# Fitting a helical minibinder to a ubiquitin-like domain

How can a small helical protein grip a surface that is partly greasy and partly polar? This site, on a ubiquitin-like domain-containing protein from Sphaeropleales, mixes hydrophobic side chains with charged groups and exposed backbone. A binder must cover the former without stranding the latter away from water.

Target sequence: MIQLRLRHPNGDIGPFEVVESLTISQVKEVTFSQWPTEGPLSKENPTSASELRILCAGKFLENGKQLKDYRKEMGDPDAGAVVTMHVLVRPAAAGKAAAKDADDAAKQKSGCGCVIC

Starting binder, 67 residues: SMTFADLGMTKEEIIEILEYFRTFLKIQFAGQPEAIRMVKEIERVLRSGSDEELIRAYLLGKPIVLQ

Folding the sequences together gives this model.
Amino acid sequence: MIQLRLRHPNGDIGPFEVVESLTISQVKEVTFSQWPTEGPLSKENPTSASELRILCAGKFLENGKQLKDYRKEMGDPDAGAVVTMHVLVRPAAAGKAAAKDADDAAKQKSGCGCVIC
Amino acid sequence: SMTFADLGMTKEEIIEILEYFRTFLKIQFAGQPEAIRMVKEIERVLRSGSDEELIRAYLLGKPIVLQ
Repeated sequence: MIQLRLRHPNGDIGPFEVVESLTISQVKEVTFSQWPTEGPLSKENPTSASELRILCAGKFLENGKQLKDYRKEMGDPDAGAVVTMHVLVRPAAAGKAAAKDADDAAKQKSGCGCVIC
Repeated sequence: SMTFADLGMTKEEIIEILEYFRTFLKIQFAGQPEAIRMVKEIERVLRSGSDEELIRAYLLGKPIVLQ
């Protein structure tokens, strides 16, 4: 378990506790579910988790990969460490070319594979 | 010289990150002379920079914005 803090120019989200086996898609779902409804960051309100892009160590993280696949980028964190990443909000229409692995908007509710898989 | 492939990134990804750096510097470092200079350089590079200049701007901004 690590603690994940997502930095944005208008404010931070988290930290929140995550297991490293989460996929990047699942991290986006958690981040979206915790998006603030007030303050400067609420003005960047994404319409779905798929509009989020996560940067770690200057690289965009791929939806199908797991956090543990990026341990080097995270600096090989100890258990319970706070890992800081960056999050961007990118409307699906504007980001179509770069979002080759984009998930369907219907997946933004945290139900994808977490019970059965 | 370094290429986009050497970084494992596309040109489009570098451009997107540079736009993020610009926004981050404008908001989080507002009014600081160093940030103003960096924003101007990033804007120049986004407008008319070579691939090498894009990569260099990314590498310079990374430790400042993406600790």

Every structure and outcome here is computed by a model, and none has been tested experimentally.

The binder initially lays helix 1 across the target's Pro9, Leu55, Phe60, His86 and Leu88, while helix 3 meets the target's Gly58, Leu55 and His86. Each round modifies the best design so far, called the parent.

## Round 1: I17W and Y58Q

What happens with tryptophan in helix 1 and glutamine in helix 3?

Prediction: The variant ranks far worse, with no reliable pose. The parent's Ile17 rests on the target's Leu55 and Phe60, while its Tyr58 covers the target's Gly58 and hydrogen-bonds to that backbone. Crowding by tryptophan or loss of the tyrosine ring could be responsible.

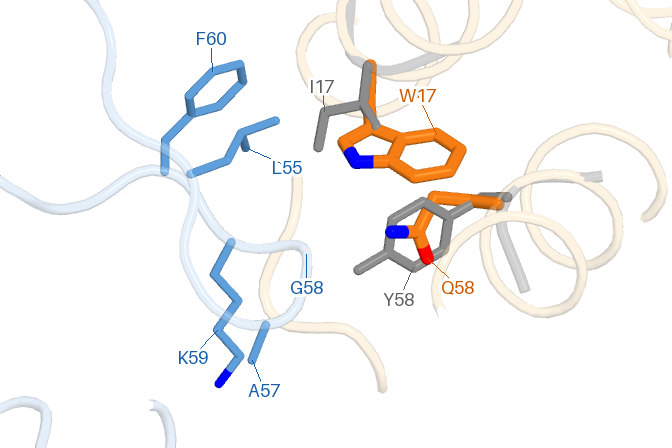
I17W and Y58Q overlaid on the parent's pose near the target's Leu55, Gly58 and Phe60, with old side chains gray, new ones orange and target residues blue. Only one of the repeated predictions is pictured each time, with dashes for its possible hydrogen bonds; the text follows the consensus of the predictions, so the two can differ.

## Round 2: I17A and V65I

How about shrinking one aliphatic side chain and enlarging another?

Prediction: The model finds binding far less likely and cannot confidently place the binder. Alanine may leave a gap over the target's Leu55 and Phe60. The parent's Val65 hydrogen-bonds to the target's His86 through its backbone, which isoleucine could also do, but neither substitution is isolated.

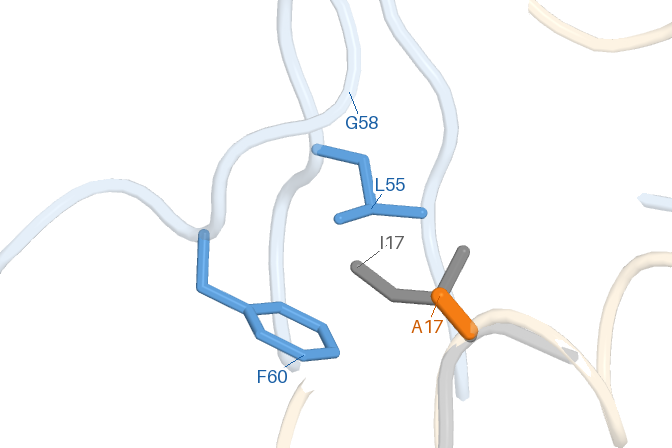
I17A overlaid on the parent's pose, beside the target's Leu55 and Phe60.

## Round 3: L7Q and F24Q

What if two hydrophobic residues become glutamine?

Prediction: This ranks far worse, and no dependable pose emerges. The parent's Leu7, in a loop, only grazes the target's Lys59, whereas its Phe24 in helix 1 lies against the target's Arg7, Pro9 and His86. Losing that broad ring is the likelier cause, though Leu7 could support the fold.

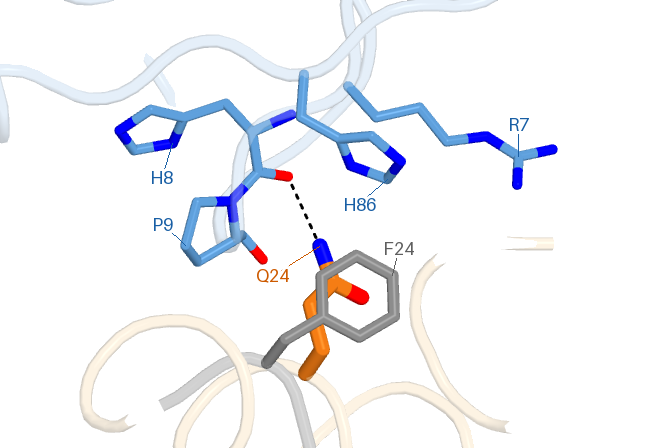
F24Q with the target's Arg7, Pro9 and His86.

## Round 4: Y20L

Can leucine stand in for tyrosine in helix 1?

Prediction: Binding is less likely, by the model. The binder's Leu20 still touches the target's Pro9 and Leu88, but loses tyrosine's packing on His86 and its hydrogen bonds to His86 and the Arg7 backbone. The binder's Phe24 gains contact with the target's His8, apparently too little to replace a ring and hydroxyl. The starting design remains the parent.

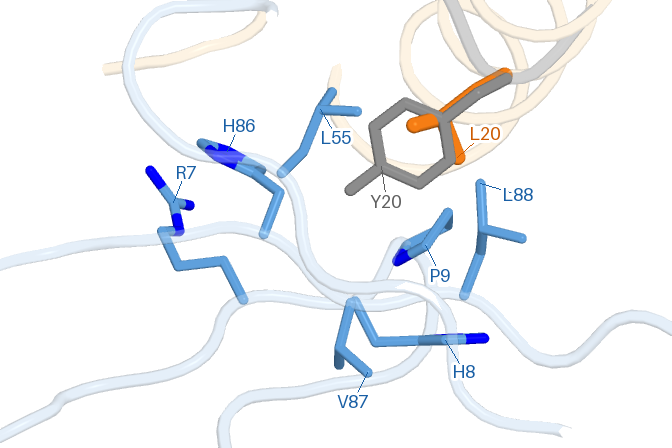
Y20L among the target's Arg7, Pro9, His86 and Leu88.

## Round 5: E13D and I17F

How does helix 1 take a shorter acid and a new ring?

Prediction: The ranking drops steeply, and the pose becomes uncertain. The parent's Glu13 and Ile17, one helical turn apart, both lean on the target's Phe60. Phenylalanine may fit poorly there, but this pair cannot separate the two effects.

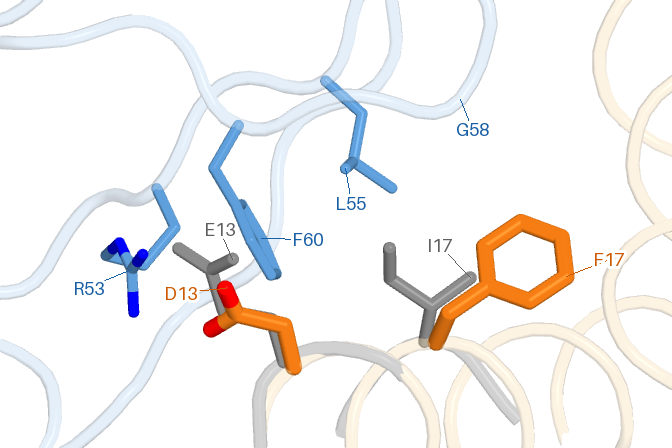
E13D and I17F overlaid on the parent's pose, near the target's Arg53, Leu55 and Phe60.

## Round 6: I36Q and S50T

What do substitutions in helix 2 and a loop accomplish?

Prediction: The ranking is essentially unchanged. Neither binder position makes lasting contact with the target before or after, which probably explains the indifference. The parent stays.

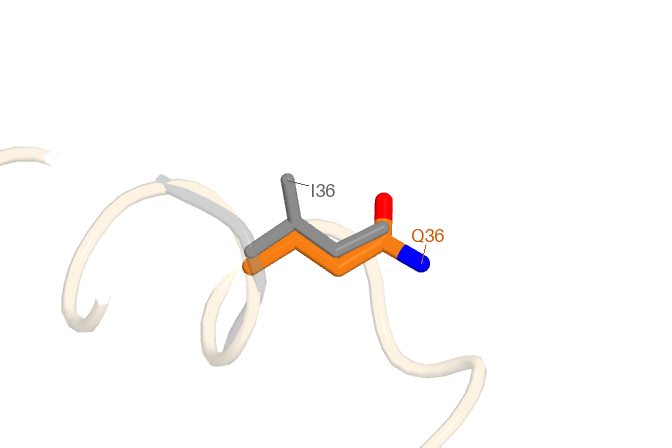
I36Q, with no target residue near enough to draw.

## Round 7: M9Y

What follows when a loop methionine becomes tyrosine?

Prediction: By the model, the variant is much less likely to bind, and it lacks a convincing pose. The parent's Met9 merely brushes the target's Gly58 and Lys59, so lost contacts explain little. A rigid ring may be hard to accommodate in this binder loop.

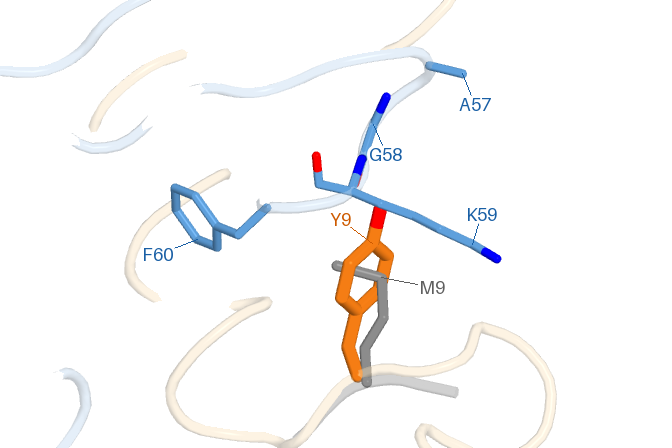
M9Y overlaid on the parent's pose, beside the target's Gly58 and Lys59.

## Round 8: E16D

Does trimming one carbon from a helix 1 acid matter?

Prediction: Binding is about as likely as before, by the model. The binder's Asp16 keeps the salt bridge to the target's Arg53 and the packing on Phe60, but loses glutamate's salt bridge and packing with Arg90. That second arginine seems dispensable. The parent keeps Glu16.

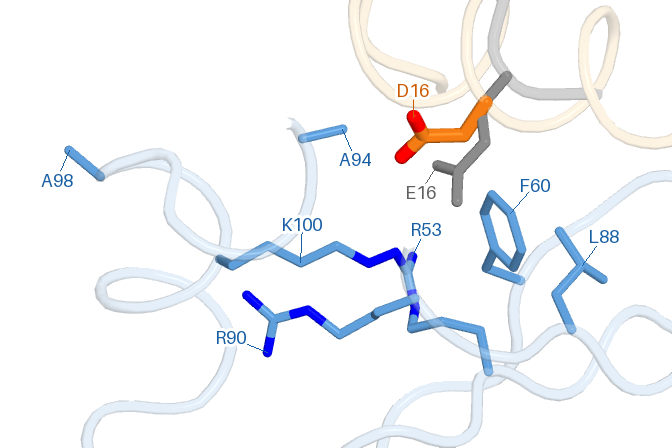
E16D with the target's Arg53, Phe60 and Arg90.

## Round 9: I17L and L66Y

What about an isomer in helix 1 and a ring in helix 3?

Prediction: The pair ranks far below the parent, without a trustworthy pose. Leucine branches differently from the binder's Ile17 and may sit awkwardly on the target's Leu55 and Phe60. Alternatively, tyrosine may be too bulky where the parent's Leu66 meets the target's Leu55 and His86.

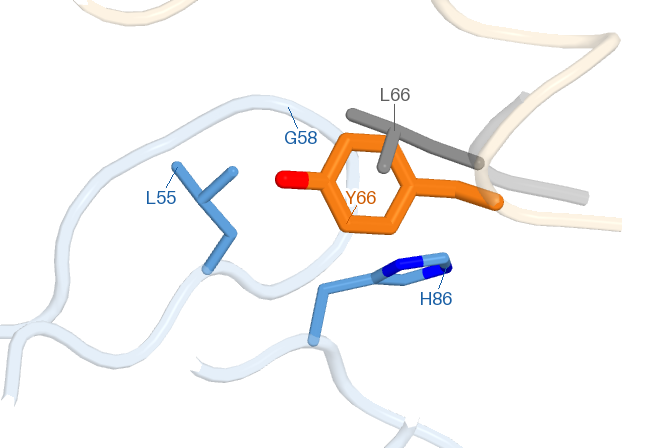
L66Y overlaid on the parent's pose, near the target's Leu55 and His86.

## Round 10: V65L and L66V

Can neighbors in helix 3 trade side chains?

Prediction: The swap ranks worse. The binder's Leu65 preserves the backbone hydrogen bond to the target's His86, but Val66 leaves the target's Leu55 and His86 for Ala57. Losing touch with His86 from this position may be the cost, although both residues change together.

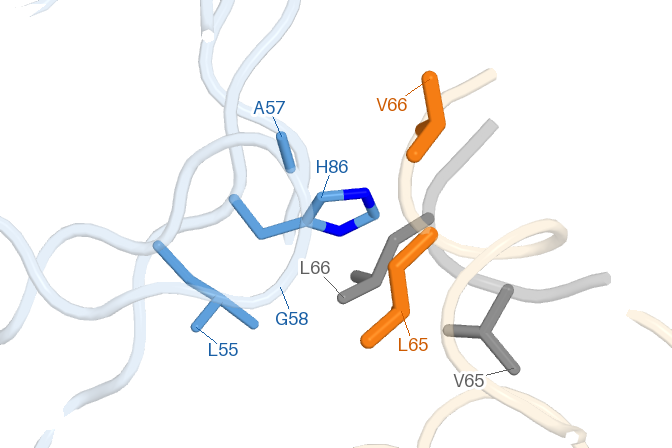
V65L and L66V beside the target's Leu55, Ala57 and His86.

## Round 11: I27R

What does arginine do in place of a helix 1 isoleucine?

Prediction: The model judges this variant more likely to bind. The parent's Ile27 touches only the target's Pro9. Arginine keeps that contact, packs against and hydrogen-bonds to Asn10, and forms a salt bridge with Glu44; the binder's Phe24 also picks up the target's His8. A long aliphatic stem with a charged tip seems to suit this polar rim. The variant becomes the parent.

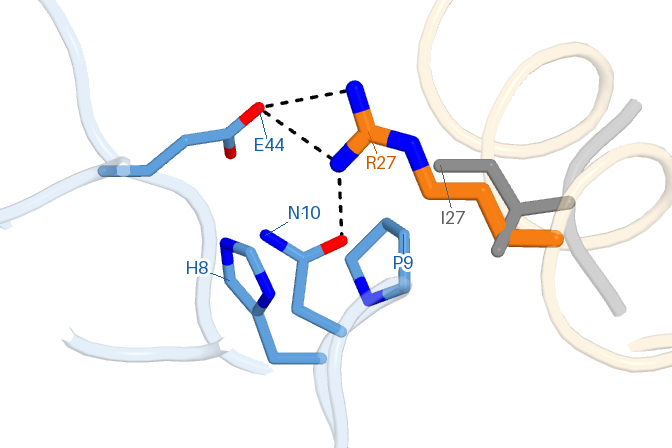
I27R with the target's Pro9, Asn10 and Glu44.

## Round 12: E13D and E16R

What if one helix 1 acid shortens and another turns positive?

Prediction: The design falls far down the ranking and has no credible pose. The parent's Glu16 pairs with the target's Arg53 and Arg90, so arginine would plausibly turn attraction into repulsion. Shortening the binder's Glu13, beside the target's Phe60, cannot be judged separately here.

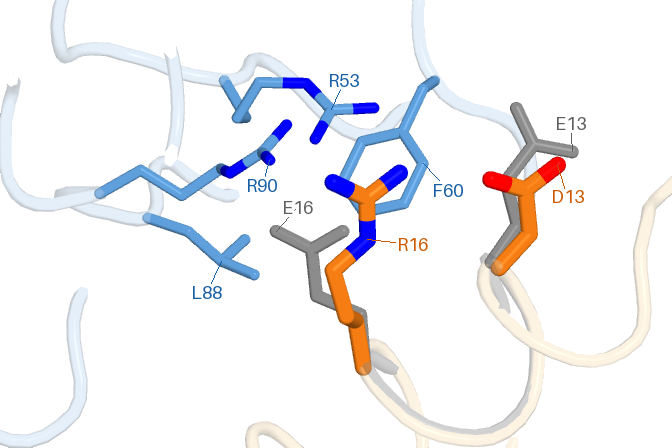
E13D and E16R overlaid on the parent's pose, near the target's Arg53, Phe60 and Arg90.

## Round 13: K62R and L66D

How does helix 3 fare with a different base and a new acid?

Prediction: It ranks better. The binder's Arg62 lies against the target's Gly58, as lysine does. Its Asp66 trades leucine's packing on the target's Leu55 and His86 for a hydrogen bond to His86, while its Arg27 stops packing on the target's Asn10. Histidine may welcome a polar partner, but the credit cannot be divided. Both substitutions carry forward.

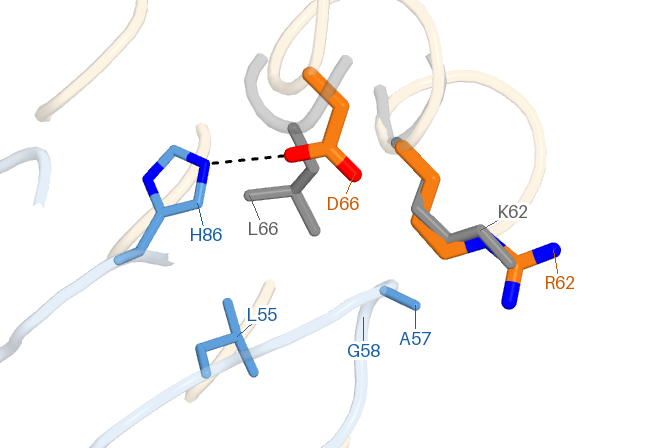
K62R and L66D near the target's Leu55, Gly58 and His86.

## Round 14: F24W

What comes of enlarging a helix 1 ring?

Prediction: Binding becomes far less likely, by the model. The binder's Trp24 touches the same target residues as phenylalanine: Arg7, His8, Pro9 and His86. The binder's Asp66 loses its hydrogen bond to that His86, perhaps through crowding, but the contacts do not fully explain so large a drop. Phe24 stays.

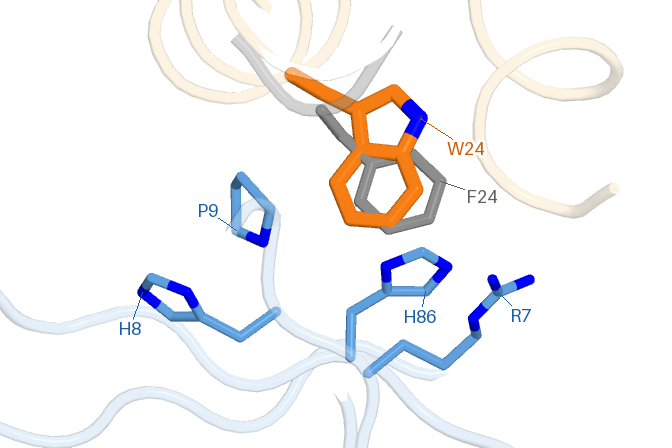
F24W against the target's Arg7, His8, Pro9 and His86.

## Round 15: E13D

What does this shorter acid do alone?

Prediction: It ranks better and joins the parent. The binder's Glu13 by now scarcely reaches the target's Phe60, whereas aspartate packs against it and forms a salt bridge with Arg53. The shorter chain apparently positions the charge better. This casts suspicion on I17F and E16R in rounds 5 and 12, although those had different parents.

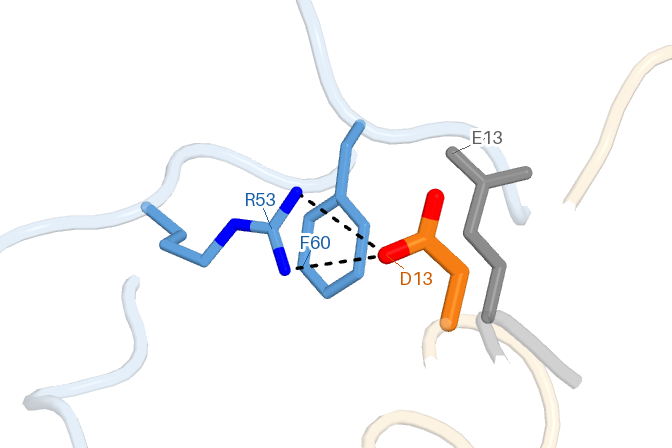
E13D with the target's Arg53 and Phe60.

## Round 16: M9Q and F21Y

What if a loop residue and a helix 1 ring both become more polar?

Prediction: The variant is more likely to bind, by the model, and both substitutions are kept. The binder's Gln9 hydrogen-bonds to the backbone of the target's Gly58, which methionine only skims. Its Tyr21 grazes the target's Leu55, like phenylalanine, and now Gly58. The flexible amide is a plausible contributor, but is not tested alone.

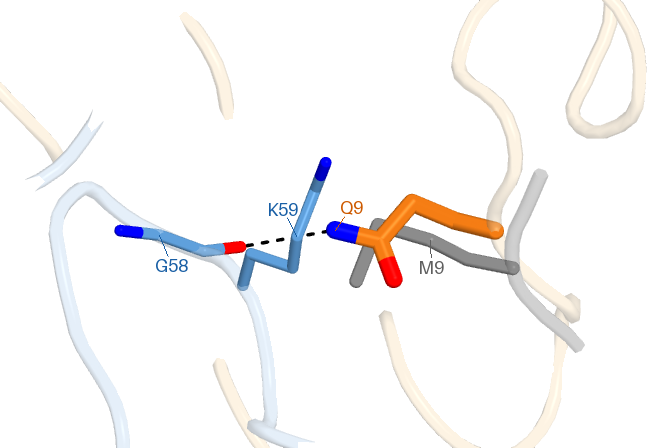
M9Q beside the target's Gly58 and Lys59.

## The resulting design

The best design carries M9Q, E13D, F21Y, I27R, K62R and L66D. It ranks far better than the start, with a confidently predicted interface.

Final sequence: SMTFADLGQTKEDIIEILEYYRTFLKRQFAGQPEAIRMVKEIERVLRSGSDEELIRAYLLGRPIVDQ

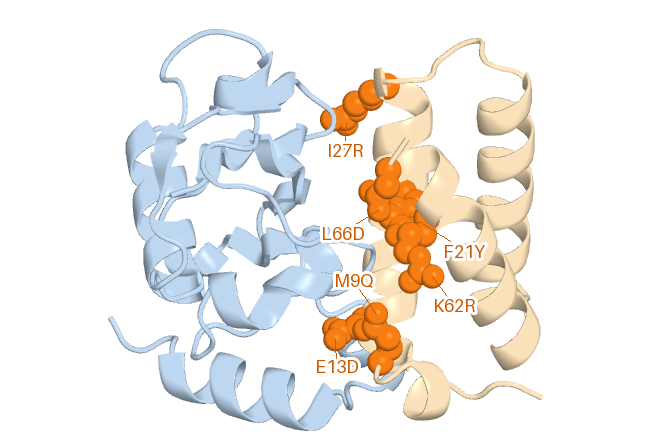
The final complex, with the target pale blue, the binder pale orange and side chains that differ from the start as orange spheres.

## What does this target want?

The predictions favor a closely fitted center on binder helix 1: Ile17 over the target's Leu55 and Phe60, Tyr20 hydrogen-bonding to the target's His86 and Arg7 backbone, and Phe24 against the target's Pro9 and His86. Every replacement at these positions ranks worse, although Ile17 is only changed in pairs.

Around that center, they favor polar complementarity: acids at binder positions 13 and 16 facing the target's Arg53, and arginine at 27 reaching the target's Glu44. With less certain individual credit, the binder's Asp66 meets the target's His86, and its Gln9, Tyr58 and Arg62 surround the target's Gly58.

They disfavor tyrosine at binder position 9, leucine at 20, tryptophan at 24 and, probably, positive charge at 16.